# Shaping a nanobody against a YbhB YbcL family protein

Our target was a YbhB YbcL family protein from Oleidesulfovibrio.

Target sequence: MKLKSPIFEQGELLPAANPQHGGESPPLAWEDVPEGTASFVLLCDDPDADGGTATLWMLYNLPADLRSLEAGIADDFAPLKGAAHGINTRGNCRYDAPQPSCHPRRVYYRLYALDSRLSLKAGIARGQLVRAMEGHIISEASLTTVVGSAHTA

Starting nanobody, numbered sequentially along the chain: EVQLVESGGGLVQPGGSLRLSCAASGVTFRLISAGWFRQAPGKGREFVATHTSYLGIDRTNYADSVKGRFTISRDNAGNSVYLQMNSLRAEDTAVYYCLFVEQPGPTSSDVALYWGQGTQVTVSS

Every structure and binding outcome here was predicted by computer rather than measured.

## The target's acidic loop and neighboring strands

We began with R59K+L99H+V101T+S108D. Binder Arg59 formed a salt bridge with target Glu12, while Leu99 rested on target Leu13, Val101 on Gly11 and Val146, and Ser108 grazed Gln10. In this variant, the predicted hold on the target was far weaker. No reliable pose emerged, though making two hydrophobic contacts polar may have hurt.

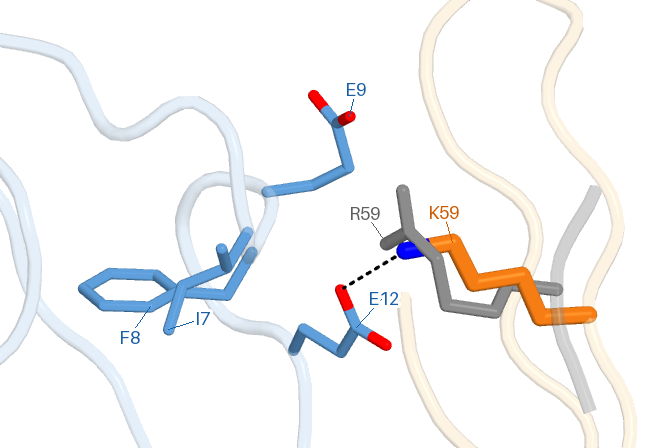
R59K near target Glu9 and Glu12, with the old side chain gray, the new one orange and target residues blue. In every panel, a dashed line is a polar contact in that particular model; a bond that most other predictions lack is treated as absent in the text.

R59T+D110F was built from the same parent, replacing Arg59 and also Asp110, which paired with target Arg106 and hydrogen-bonded to target Tyr108. It was predicted to be a much weaker binder. Its placement was uncertain, plausibly because two salt bridges had been removed.

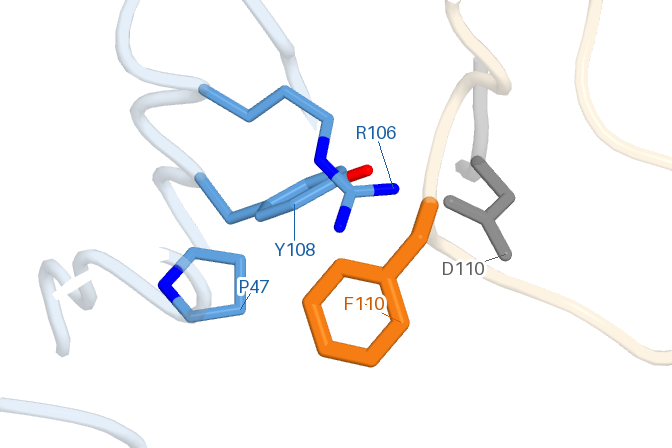
D110F beside target Arg106 and Tyr108.

R59A+D110N, applied to those same salt-bridging residues, yielded a looser predicted binder. Ala59 only brushed target Glu12, and Asn110 only brushed target Tyr108. Asparagine is about the size of aspartate, so charge may have mattered, but we could not separate that from the loss of arginine.

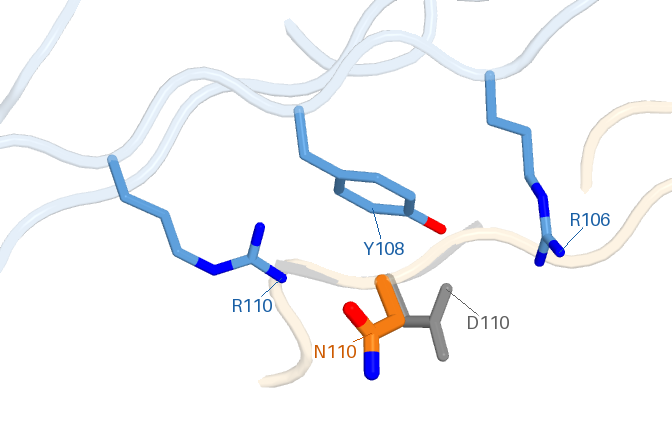
D110N with target Arg106, Tyr108 and Arg110.

Next came S33N+I57L+S109T. Ser33 hydrogen-bonded to the backbone of target Leu13, Ile57 lay against target Glu9, and the backbone of Ser109 bonded to target Thr144. The computed effect on binding was strongly unfavorable. Without a dependable pose, crowding at either serine position remained a guess.

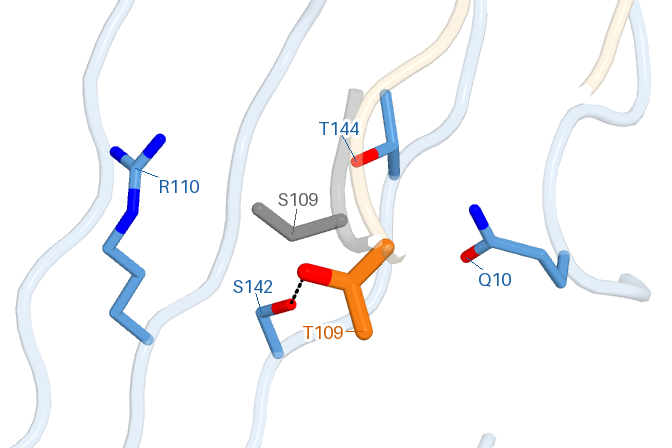
S109T near target Ser142 and Thr144.

I32L+T52S+S108D+S109I changed Ile32, which touched target Gln10 and Gly11, Thr52, which touched target Glu12, and the serines near target Gln10 and Thr144. Predicted affinity declined sharply. The complex was too uncertain to tell us which substitution was responsible.

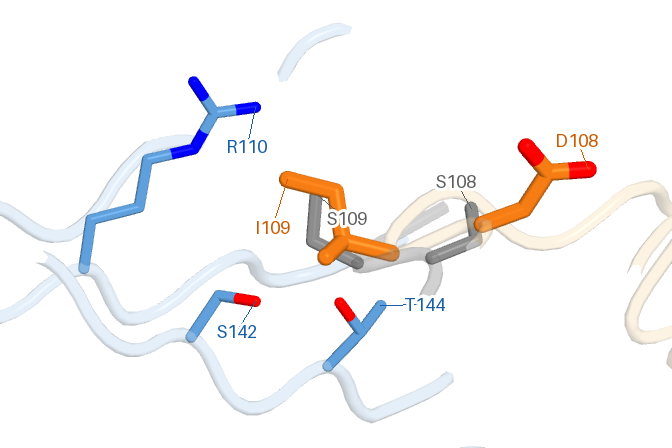
S109I and S108D with target Arg110, Ser142 and Thr144.

## Around target Glu12 and Leu13

I32P+T52N+Y54F+T107F revisited Ile32 and Thr52, along with Tyr54, which lay on target Glu9, and Thr107, which had no lasting contact. The modelled hold was essentially unchanged, so the parent stayed. Asn52 gained a hydrogen bond to the backbone of target Leu13 and Phe54 reached target Glu12, but Thr50 lost its bond to that backbone and Pro32 disengaged. Gains and losses perhaps cancelled.

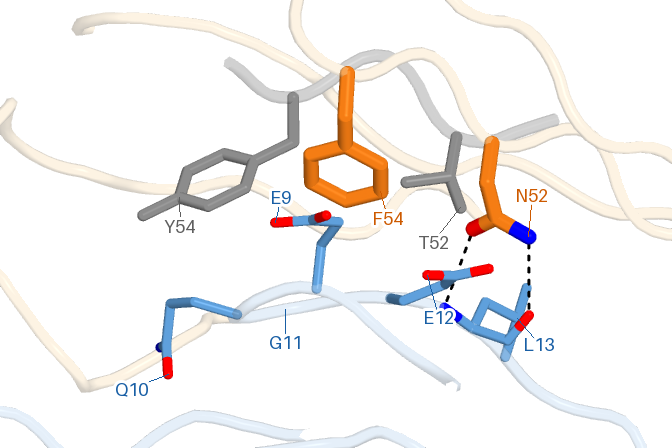
Y54F and T52N near target Glu9, Glu12 and Leu13.

The candidate G35A+T50R+Y54L+L99K altered Tyr54, on target Glu9, and three residues bordering target Leu13. It came out as a far weaker binder in the prediction. No clear pose was found; two positive charges beside a hydrophobic leucine were probably hard to accommodate.

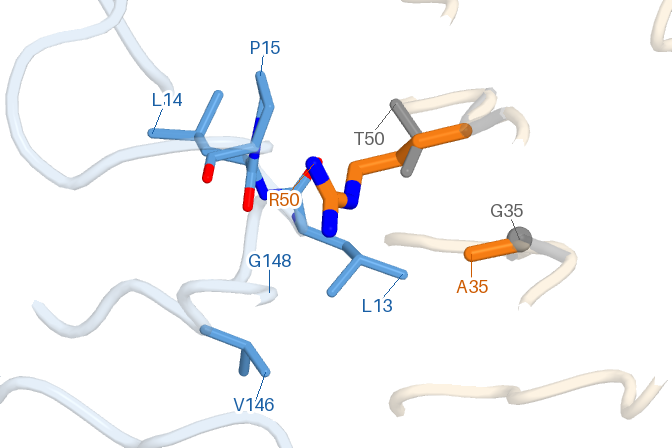
T50R and G35A laid onto the parent's pose, near target Leu13 and Pro15.

T50Y+T52I+I57V+R59K, applied to CDR2 residues touching target Leu13, Glu12 and Glu9, yielded a looser modelled binder. Lys59 kept the salt bridge and Tyr50 lay across target Glu12 and Leu13, but binder Ser33 lost its contacts with both. Added bulk may have displaced Ser33, outweighing new contacts elsewhere.

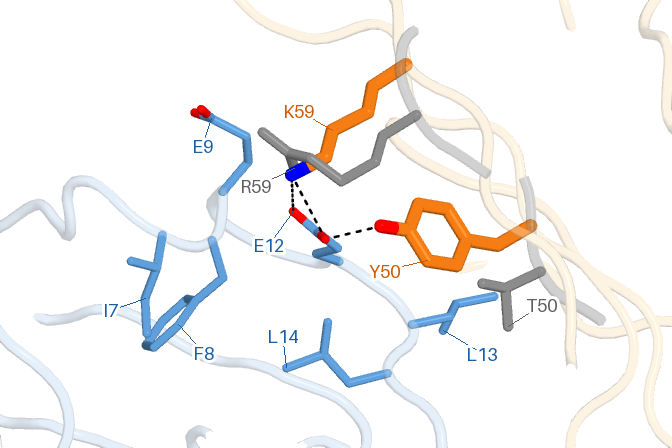
T50Y and R59K beside target Glu9, Glu12 and Leu13.

G35S changed a glycine that only grazed target Leu13. Its predicted effect on binding was favorable, and it became the parent. Ser35 also just grazed that leucine, while binder Phe47 settled against it, Ser33 lost packing and Thr50 lost its hydrogen bond. These contacts did not clearly explain the gain; serine may have steadied the nanobody itself.

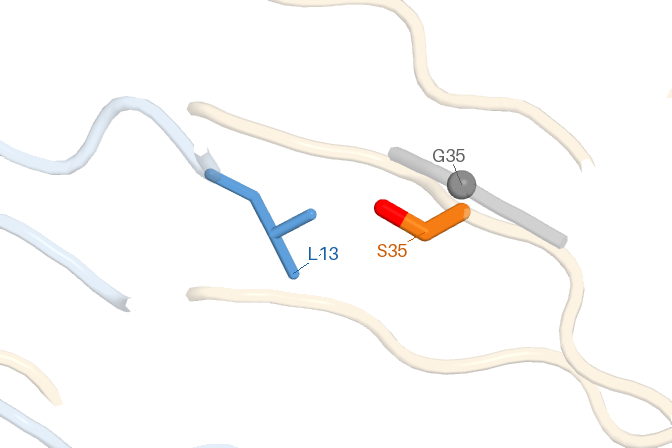
G35S beside target Leu13.

In I32V+T50L+R59K+V111D, the first three positions touched the target loop from Gln10 to Leu13. Val111 nestled against target Arg106 and Thr144, bonding to the arginine through its own backbone. Computed affinity fell steeply. There was no trustworthy pose, but burying a charge in valine's place could have been costly, even near arginine.

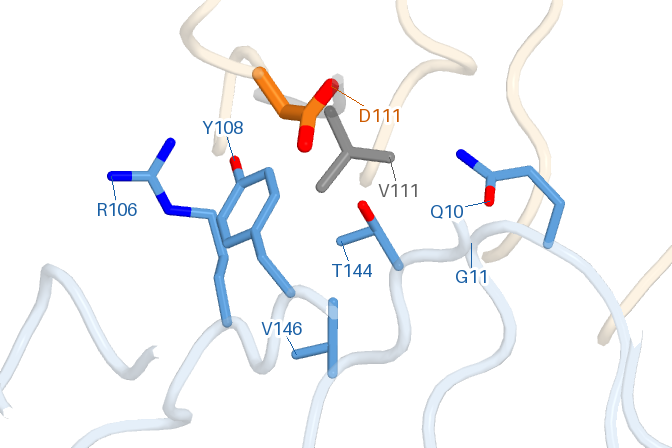
V111D laid onto the parent's pose, with target Arg106, Thr144 and Val146.

I32P+T52N+Y54F+I57T replaced four residues lying along target Glu9 through Glu12. The predicted hold was stronger, and this became the parent. Pro32 met target Gly11, Asn52 bonded to the backbone of target Leu13, and Phe54 covered target Glu9 and Glu12. Thr57 made no persistent contact, and Ser33 lost its hydrogen bonds. Three of these substitutions had appeared in an earlier neutral candidate, so the difference could have come from Thr57, the Ser35 background or keeping Thr107.

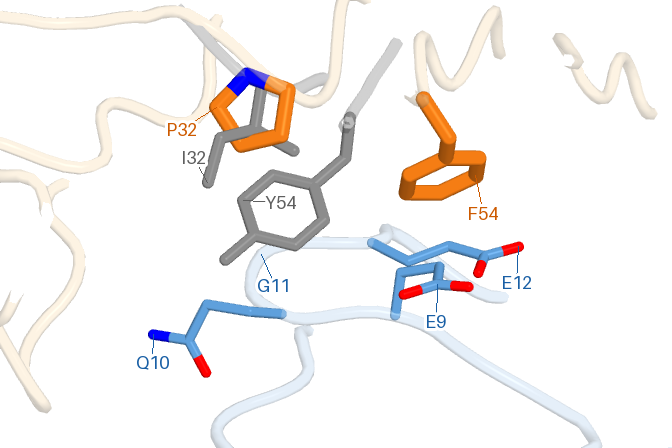
Y54F and I32P along target Glu9, Gln10, Gly11 and Glu12.

## CDR3 and its neighbors

R30S+P104L was built from that parent, at two binder positions without stable target contacts. It was the stronger predicted binder and was carried forward. Neither new residue engaged the target, but binder Gln103 gained a hydrogen bond to target Gln10. The benefit was presumably indirect, perhaps through a change in loop shape.

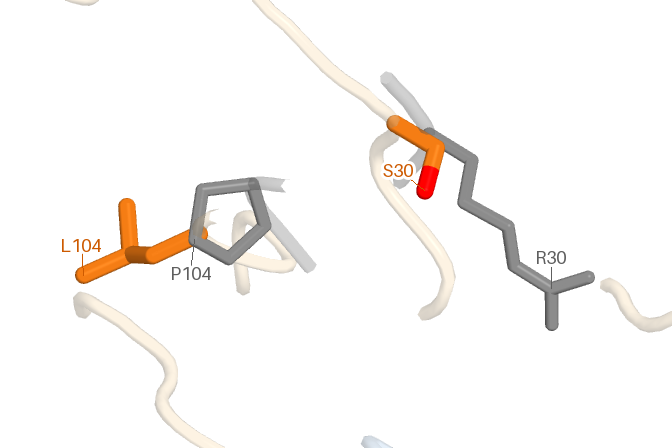
R30S and P104L, with no target residue close enough to draw.

Then came S33T+F54V+S109D+D110T. Ser33 skimmed target Gly11 and Leu13, Phe54 covered target Glu9 and Glu12, Ser109 bonded to target Gln10, Ser142 and Thr144, and Asp110 to target Tyr108. The substitutions yielded a much looser predicted binder. Asp109 gained a salt bridge to target Arg110 but sat near target Glu140, Thr110 lacked the bond to the tyrosine, and Val54 no longer reached Glu12. Repulsion and lost contacts likely outweighed the new pairing.

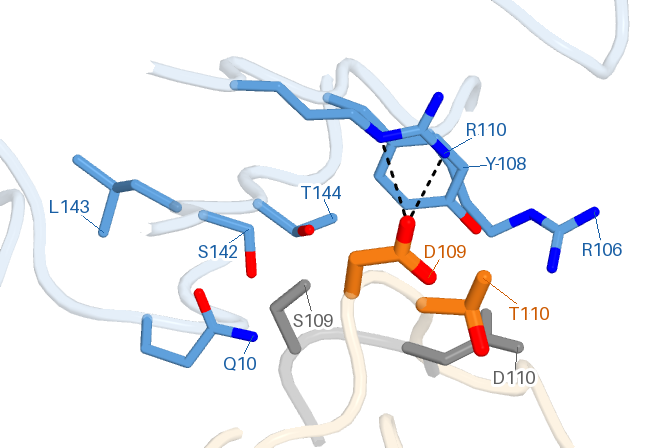
S109D and D110T among target Tyr108, Arg110, Ser142 and Thr144.

S35D+F54I+V101I involved Ser35 at the edge of target Leu13, Phe54 on the two target glutamates, and Val101 on target Val146. The modelled effect on binding was very unfavorable. The binder could not be placed reliably; an aspartate beside the hydrophobic patch was one suspect.

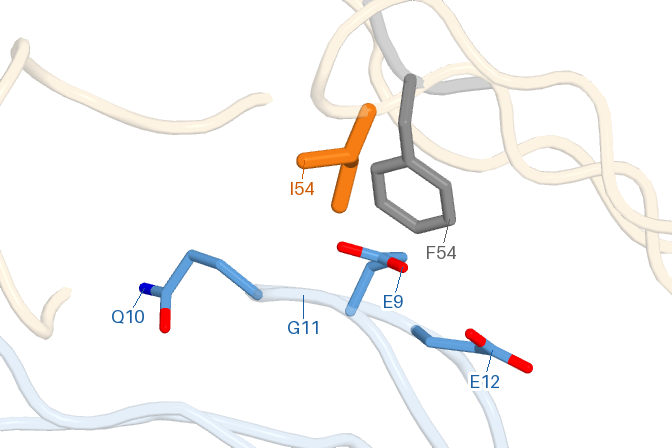
F54I near target Glu9 and Glu12.

L99W replaced a leucine that now rested on target Pro104. Predicted affinity declined greatly. Trp99 touched more of the target, reaching Leu13 and Val146 as well, so the contacts alone did not explain the loss. The large ring probably fitted this space poorly.

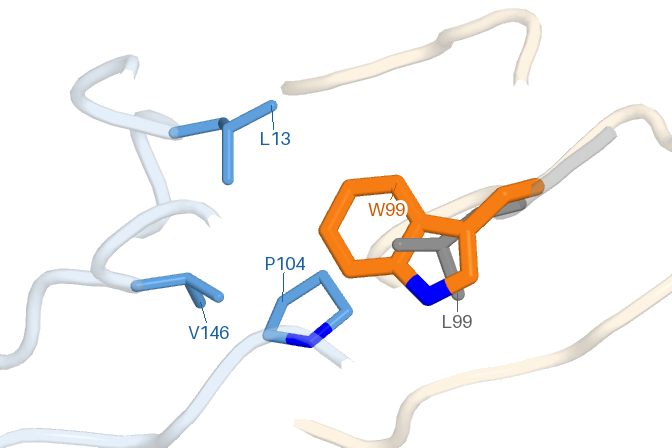
L99W among target Leu13, Pro104 and Val146.

S109G removed a side chain that hydrogen-bonded to target Ser142. The computed hold was about the same, and the parent was retained. Gly109 bonded through its backbone to target Gln10, Ser142 and Thr144, suggesting that the main chain did most of the work here.

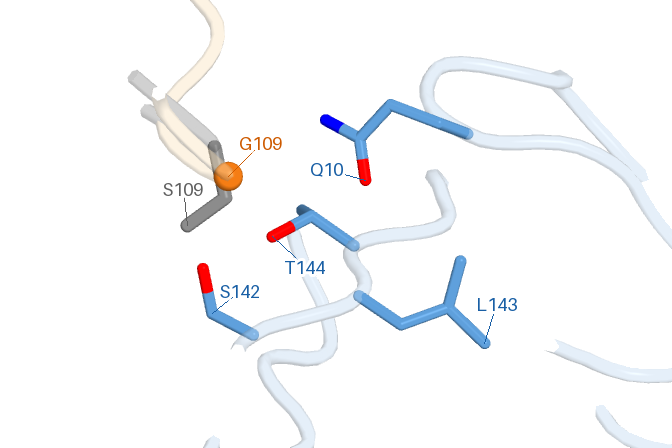
S109G with target Gln10, Ser142 and Thr144.

S35N+S109W+D110Y was built on the same parent, changing the residues beside target Leu13, Ser142 and Tyr108, respectively. It was predicted to bind far more weakly. No convincing pose resulted, though two large aromatics might have obstructed CDR3's approach to the target strands.

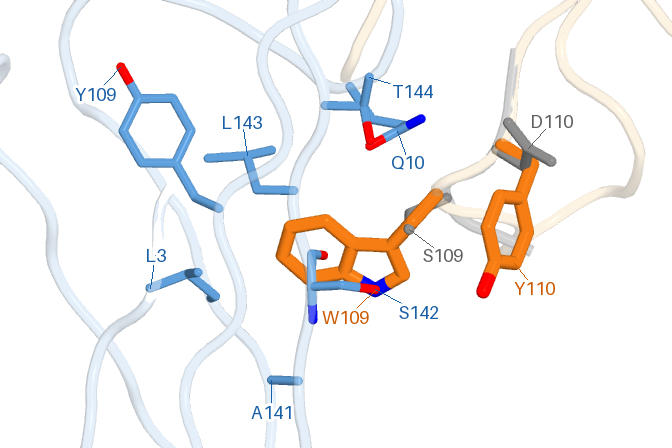
S109W and D110Y laid onto the parent's pose, near target Ser142, Leu143 and Thr144.

In N52F+Q103N+G105S, the outgoing Asn52 touched target Glu12 and bonded to the Leu13 backbone, Gln103 bonded to target Gln10, and Gly105 had no regular partner. Together they yielded a tighter predicted binder, which was kept. Phe52 took over from Phe54 against target Glu9 and Glu12, Asn103 added a bond to the backbone of target Gln10, and Ser105 stayed clear. Binder Ser33 regained its bonds to the backbone of target Gly11 and Leu13. A better fit along this loop seemed likely, though no single substitution could be credited.

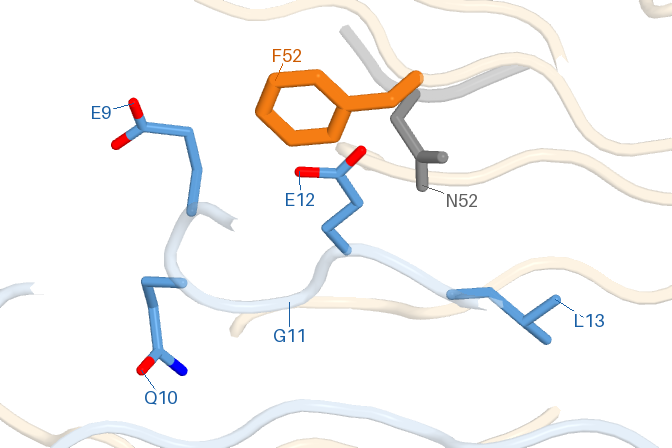
N52F beside target Glu9, Glu12 and Leu13.

## The whole interface

That candidate was the best overall, with a confidently modelled interface and far better predicted binding than the start. It carried R30S+I32P+G35S+T52F+Y54F+I57T+Q103N+P104L+G105S.

Its sequence: EVQLVESGGGLVQPGGSLRLSCAASGVTFSLPSASWFRQAPGKGREFVATHFSFLGTDRTNYADSVKGRFTISRDNAGNSVYLQMNSLRAEDTAVYYCLFVENLSPTSSDVALYWGQGTQVTVSS

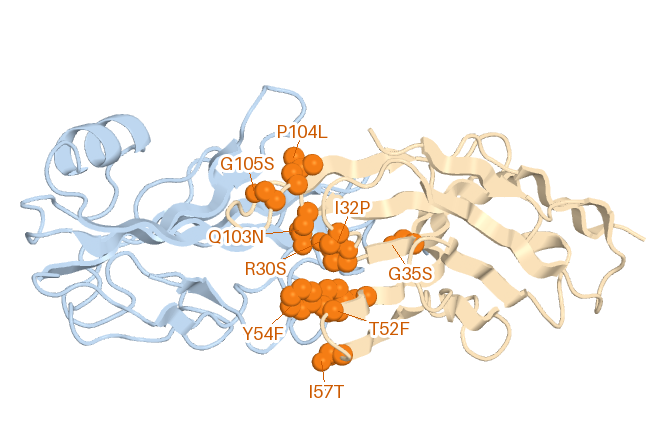
The whole complex, with the target pale blue, the binder pale orange and side chains that differ from the start as orange spheres.

So what did this target want? The predictions favored a hydrophobic face, formed by binder Phe37, Phe47, Leu99, Val101, Leu113 and Trp115, over target Leu13, Pro15, Pro104 and Val146. Leucine suited position 99 far better than tryptophan, and serine suited position 35 better than glycine. Along target Glu9 to Leu13, they favored small polar residues at binder positions 33 and 50, arginine at 59 opposite the target's Glu12, and Phe52 and Asn103 in combination with Ser105.

Against the target strands, they favored serine or glycine at binder position 109 for backbone hydrogen bonding, aspartate at 110 facing target Tyr108, and valine at 111. They argued against new charges at binder positions 35, 50, 99 or 111, bulk or charge at 109, and replacing Arg59 or Asp110, although each of those warnings came from candidates carrying several substitutions at once.